# Fitting a minibinder to a helical face of beta-ketoacyl-ACP reductase

How do you grip a surface with so few large side chains at its center? On this bacterial beta-ketoacyl-ACP reductase, a stretch of alanine and glycine lies beside larger hydrophobic residues, with charged groups around the rim. A binder must cover that surface without crowding it or stranding polar groups away from water.

Target sequence: MTENHQVVLITGASRGLGRHLALGFARPGYRVAVHYGSRSGEAEEAAAAIRKHGGEALTLSADFAEPAQVEEMVRRILEIWGGIHILINNAAMIRDAPAVSMPEKDWDAVMDVDLSGPFHAMRAVSGPMREQGGGEIINMVSISGVRGSRGQANYAAAKAALIGLTKSAAREWGKYHIRVNAVCPGFMETDMTRSVPEEVRSLALGQSCLSGFCDPGDLVRFVRALVRMRTVTGQVFHLDSRII

Starting binder: SAKERFMMFMLDFMLDYIDEQMRQAKESGMGDGDDDELEEYKEFLLKTAVRALKKLLRNYKEWKGEDDSEDSREEDERLMRRLERRLRRRLARY

Predicted complex (target, then binder):
Amino acid sequence: MTENHQVVLITGASRGLGRHLALGFARPGYRVAVHYGSRSGEAEEAAAAIRKHGGEALTLSADFAEPAQVEEMVRRILEIWGGIHILINNAAMIRDAPAVSMPEKDWDAVMDVDLSGPFHAMRAVSGPMREQGGGEIINMVSISGVRGSRGQANYAAAKAALIGLTKSAAREWGKYHIRVNAVCPGFMETDMTRSVPEEVRSLALGQSCLSGFCDPGDLVRFVRALVRMRTVTGQVFHLDSRII
Amino acid sequence: SAKERFMMFMLDFMLDYIDEQMRQAKESGMGDGDDDELEEYKEFLLKTAVRALKKLLRNYKEWKGEDDSEDSREEDERLMRRLERRLRRRLARY
Repeated sequence: MTENHQVVLITGASRGLGRHLALGFARPGYRVAVHYGSRSGEAEEAAAAIRKHGGEALTLSADFAEPAQVEEMVRRILEIWGGIHILINNAAMIRDAPAVSMPEKDWDAVMDVDLSGPFHAMRAVSGPMREQGGGEIINMVSISGVRGSRGQANYAAAKAALIGLTKSAAREWGKYHIRVNAVCPGFMETDMTRSVPEEVRSLALGQSCLSGFCDPGDLVRFVRALVRMRTVTGQVFHLDSRII
Repeated sequence: SAKERFMMFMLDFMLDYIDEQMRQAKESGMGDGDDDELEEYKEFLLKTAVRALKKLLRNYKEWKGEDDSEDSREEDERLMRRLERRLRRRLARY
């Protein structure tokens, strides 16, 4: 019987911020489920790095637009590890296009992944967390430096809705000792931001009260502290030096 | 109902979304020389907010195990029309 192990599910954990978060739990006492969409090689690299640092890891694929796949992923984790203690919703899809020309399918794809996916994941872990006597859910709600155009409106809608879901779930599940919080990271140098125009990057720096971008190390340290703060729920944390 | 309360709570966040997107659009000069551009953007924001609320409603119903009866669908349609009217009213301020 594996006592005191904390099972952490991180969605979109094969690269970028999700990988940083996954590696932040790469230590004894944690079992990390590395979720990925299509990048199995990168997910296995993350899992190997976690094991090298004394943690346990496995990789799972799920299309976050498909509720049945999200539930199957959770069920598999429960079969292997017997519980889920921490859910970090980080998977995200961004489709940029001018407002009047954006295909309807791109609206649906963003909403399916960025809003419905986290909803399905929260639902899927809520039962196990109740049975365990509690749990921690963290919704990553912004990559605000990724966009420089009105094409971000669909992502912004998903972000706004996810903040509402965070607060709604925190209210409903607090009695079960399930804490639900949102974390809004500032602009970060990631694979997703590597292709943004220099003017977008310069704007983010110009809006910052401190020099430099959001430090993934600070974000990871904050998240690890947050999952242990038993009196904090329903909150939105901006890890940014821009005034929000 | 609990469903109604949930959806009305989520509406507040969609109204905030509209306010923020309209603020950004006006700061960028949208509509200064072309009222059609602004009205097209408003319609886009409305469609986006409505689609988000529809997905939330579907996900909520699936989670709570609500039957997909004719009465339930009629209730949902009335609720969605009410939510859409509030979104339109907010957009009309701009």

The 94-residue binder met the target mainly through its first two helices. Swaps always refer to the binder, and residues numbered above 100 belong to the target. All structures and effects on binding here were computed, not measured.

## Step 1: M10->Q + Y17->F

In silico, this variant's affinity improved over the starting design. On helix 1, M10 had rested against A161 and G164. Q10 kept G164 and hydrogen-bonded to S168 and the L165 backbone. F17 lost the tyrosine's hydrogen bond to the A153 backbone but still covered A153, A156 and A157, a natural setting for a nonpolar ring. Either swap could have supplied the gain, and both entered the working design.

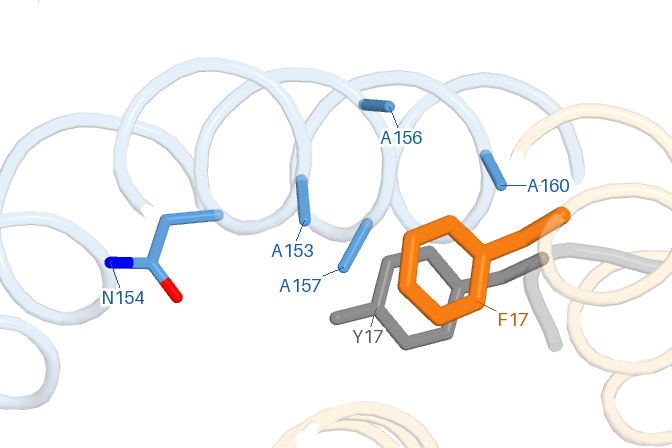
Y17->F near A153, A156 and A157, with the old side chain gray, the new one orange and target residues blue. These views use one predicted model apiece and draw its polar contacts as dashes; the description keeps to bonds found in a majority of the models.

## Step 2: E62->Q

Predicted affinity stayed about the same. E62, on helix 2, had only grazed H120 and R123. Q62 made a backbone hydrogen bond to R123 with no evident benefit, so the glutamate stayed.

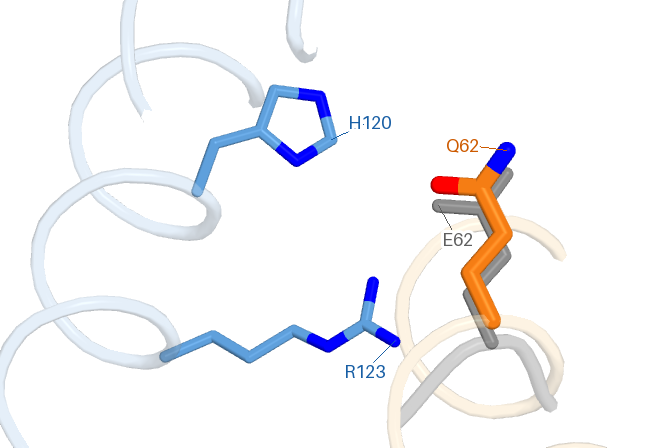
E62->Q beside target H120 and R123.

## Step 3: F17->I + N59->E

With these swaps, the binder likely ranked far below the working design. F17 had covered the alanine patch, and N59 on helix 2 had touched F119, but the variant could not be placed reliably. Losing the flat ring or putting a charge beside F119 might explain the drop. Both swaps were discarded.

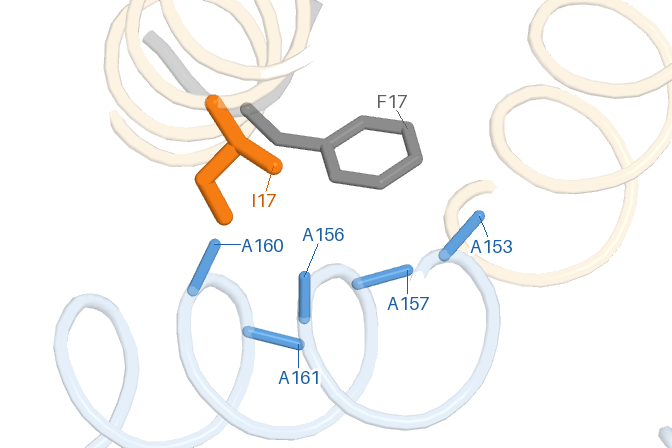
F17->I near A153, A156 and A157, with the variant overlaid on the earlier design's pose.

## Step 4: A52->T + K55->V

Computed affinity improved over the working design. In helix 2, A52 had scarcely reached the target, whereas T52 packed against M111. V55 traded the lysine's salt bridge to D112 for packing against D112 and L115. Compact, branched side chains plausibly suited this hydrophobic stretch, though their contributions were not separated. Both were kept.

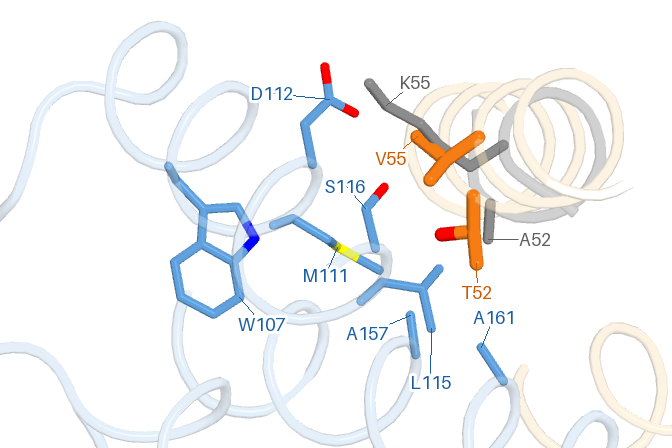
A52->T + K55->V near target M111, D112 and L115.

## Step 5: Q10->W + F13->N

Predicted affinity fell sharply, and the pair was rejected. W10 contacted A161, G164 and L165 but lacked the hydrogen bond to S168. F13 had spread across A160, I163, G164 and K167, while the smaller N13 only brushed A160 and G164. Binder F17 and Q21 also lost contact with A153, suggesting a disturbance farther along helix 1.

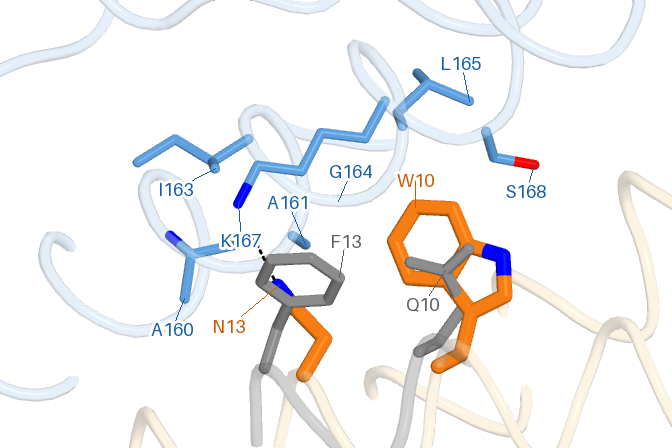
Q10->W + F13->N near target A160, G164, K167 and S168.

## Step 6: G65->D

The variant likely ranked alongside the working design as a binder. Loop residue G65 had no stable partner, and D65 formed a salt bridge with R123. Ion pairs at the rim compete with water, which may explain the lack of gain. The glycine stayed.

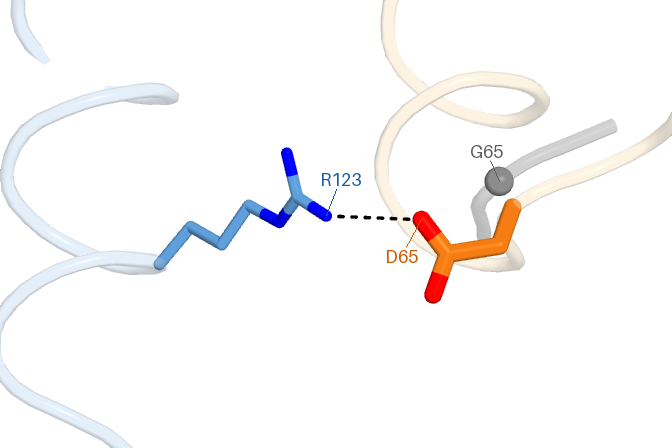
G65->D beside target R123.

## Step 7: N59->I

In silico, affinity rose above that of the working design, and the swap was kept. N59 had hydrogen-bonded to S116 and touched F119. I59 gave up that bond and packed against both L115 and F119. Nearby, binder V55 gained M111 while losing D112, and E62 hydrogen-bonded to H120. This lone swap suggested that hydrophobic packing was worth more here than the polar contact.

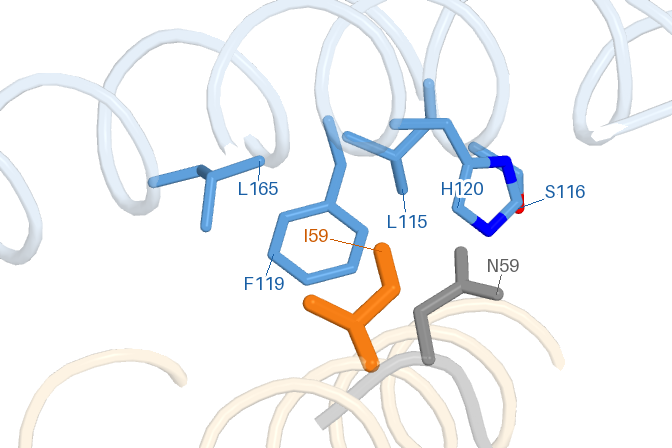
N59->I among target L115, S116 and F119.

## Step 8: Y41->S + E62->I

Predicted affinity held roughly level. Y41 on helix 2 had been just within reach of A153, and S41 had no lasting contact. I62 replaced hydrogen bonds to H120 and R123 with packing against F119 and R123. That looked like an even trade at the edge of the site, and neither swap was adopted.

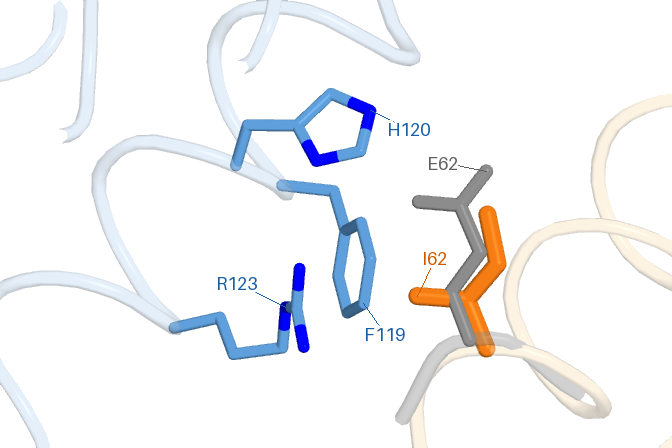
E62->I near target F119, H120 and R123.

## Step 9: K47->S + R58->K

With this pair, the binder likely ranked level with the working design, which stayed unchanged. On helix 2, K47 had formed a salt bridge with E104, and R58 with D112. Neither replacement held a steady contact, so these bridges apparently contributed little.

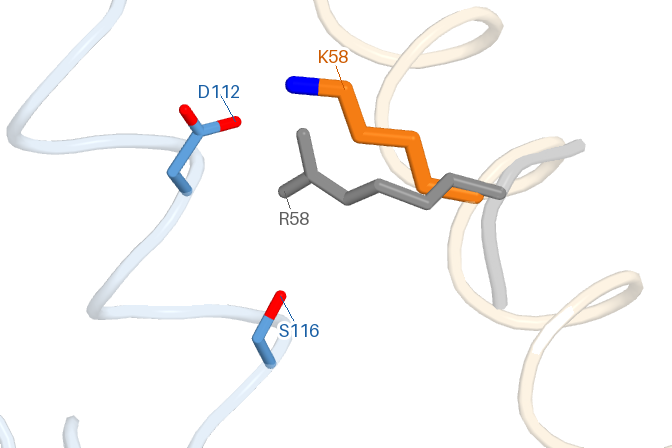
R58->K near target D112 and S116.

## Step 10: I59->D

Modelled affinity declined, so the isoleucine stayed. D59 restored the hydrogen bond to S116 and still touched F119, but lost L115. Binder V55 also came away from M111 and L115. A carboxylate is costly to pull out of water, and the hydrogen bond probably could not repay both that cost and the lost packing.

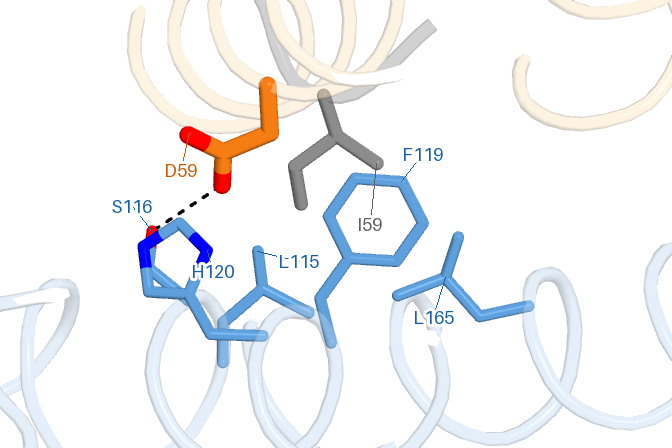
I59->D among target L115, S116 and F119.

## Step 11: R51->K + K64->E

Predicted affinity was essentially unchanged. Like the arginine, K51 lay against W107 from helix 2, and it added a salt bridge to D108. Reversing the charge at position 64 broke the bridge to E172. The effects may have canceled or both been small, and neither swap was kept.

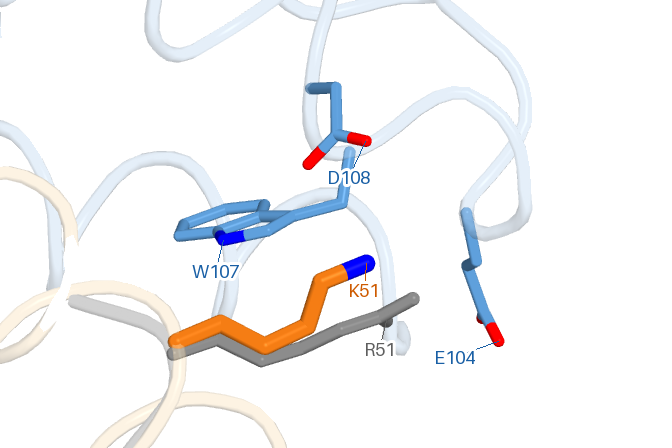
R51->K near target E104, W107 and D108.

## Step 12: T52->V + R73->E

The variant likely bound about as well as the working design and was set aside. V52 packed against M111 as the similarly shaped threonine had, suggesting that the hydroxyl was dispensable. Position 73, on helix 3, had no consistent target contact with either charge.

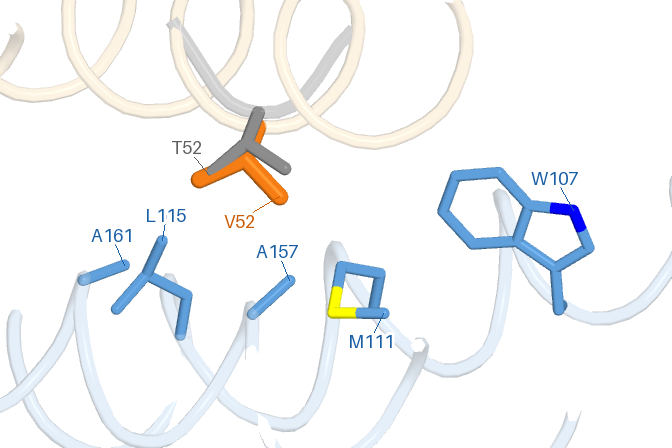
T52->V near target W107, M111 and L115.

## Step 13: Q10->Y + I59->T

Computed affinity dropped far below that of the working design, and the pair was discarded. The swaps replaced the glutamine bonded to S168 and the isoleucine against L115 and F119. Crowding by tyrosine or poorer packing by threonine was conceivable, but no dependable binding geometry emerged to show which.

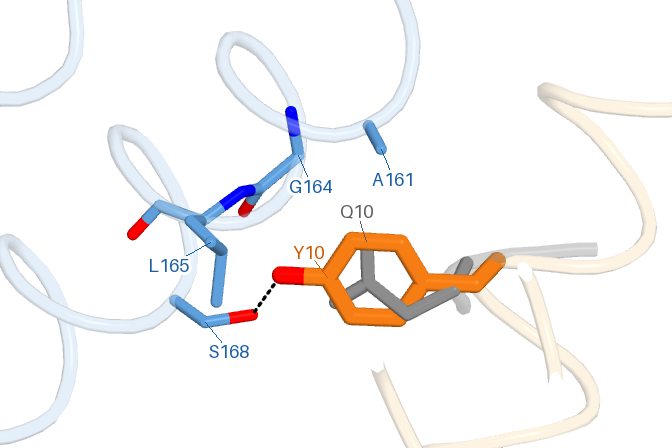
Q10->Y near target G164, L165 and S168.

## Step 14: R51->V + I59->W

Predicted affinity went down steeply, and neither swap was retained. V51 still touched W107, while W59 kept F119 but lost L115. Contacts from binder Q21 to A153, F44 to R150 and E62 to H120 also disappeared. The bulky indole may have shifted the binder, although the valine could have contributed.

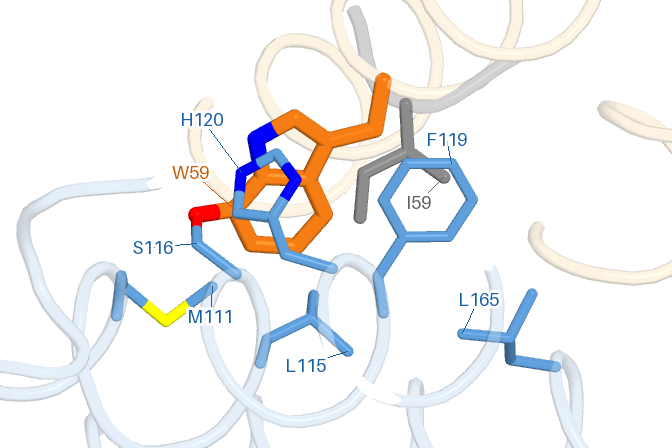
I59->W near target L115, F119 and H120.

## Step 15: F13->E + T52->Y

With these swaps, the binder likely ranked alongside the working design, so they were not adopted. E13 kept A160 and formed a salt bridge with K167, but gave up I163 and G164. Y52 reached beyond M111 to L115, A157, A158 and A161. Its broader packing may have offset the loss of F13, or the glutamate may have been an adequate substitute.

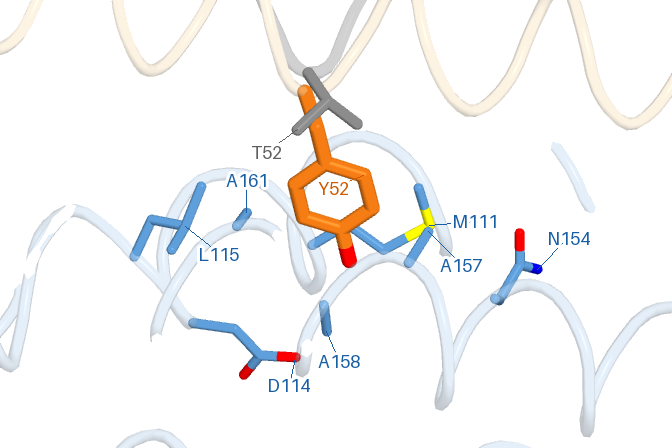
T52->Y among target M111, L115, A157, A158 and A161.

## Step 16: Q10->H + R51->K

In silico, affinity was on par with the working design, which remained in place. H10 preserved the G164 contact and S168 hydrogen bond and also touched L165, so histidine seemed able to fill glutamine's role. K51 again lay against W107 and paired with D108, without a net gain for the variant.

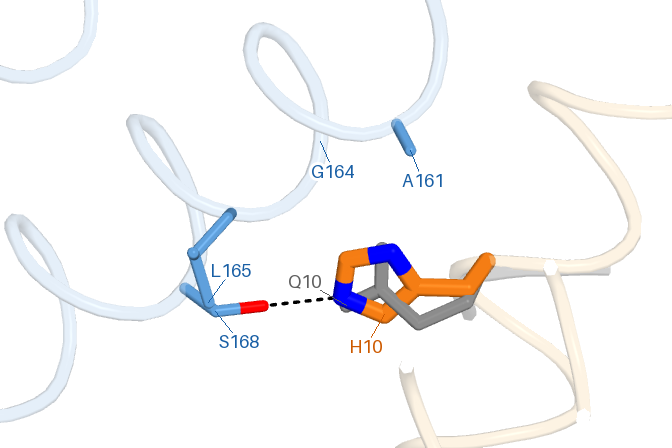
Q10->H near target G164, L165 and S168.

## The resulting design

The best design came from step 7 and carried M10->Q + Y17->F + A52->T + K55->V + N59->I. Its predicted binding was far better than the start's, with a confidently modelled interface.

Final binder: SAKERFMMFQLDFMLDFIDEQMRQAKESGMGDGDDDELEEYKEFLLKTAVRTLKVLLRIYKEWKGEDDSEDSREEDERLMRRLERRLRRRLARY

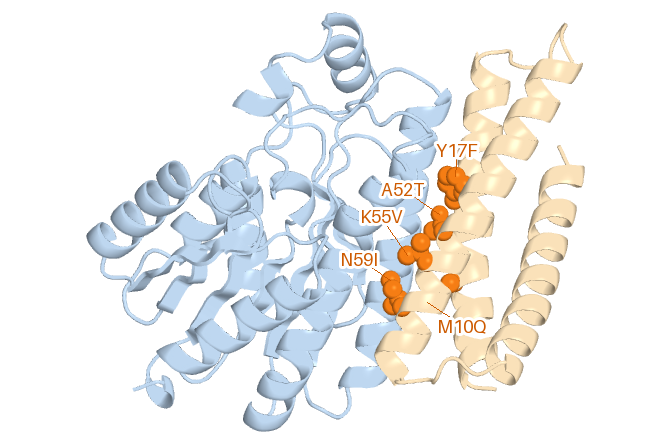
The final complex, with the target pale blue, the binder pale orange and side chains that differ from the start as orange spheres.

## What this target wants

The predictions favor nonpolar cover from helix 1, with F13, M14 and F17 over the target's alanine and glycine stretch. At position 10, they favor a moderately sized hydrogen-bonding partner for S168, such as glutamine or histidine. Variants with tryptophan or tyrosine there fared badly, though each carried another swap.

On helix 2, they favor compact packing against M111, L115 and F119: threonine or valine at 52, valine at 55 and, most clearly, isoleucine at 59. Position 52 also accepted tyrosine alongside F13->E. F44, L56 and W63 added hydrophobic contacts but were never varied.

Avoid aspartate at 59, and be wary of glutamate, threonine or tryptophan there, which appeared only in pairs with much weaker predicted binding. The same caution applies to asparagine at 13, isoleucine at 17 and valine at 51. Adding or removing salt bridges at the rim made little predicted difference, so the central fit deserves attention first.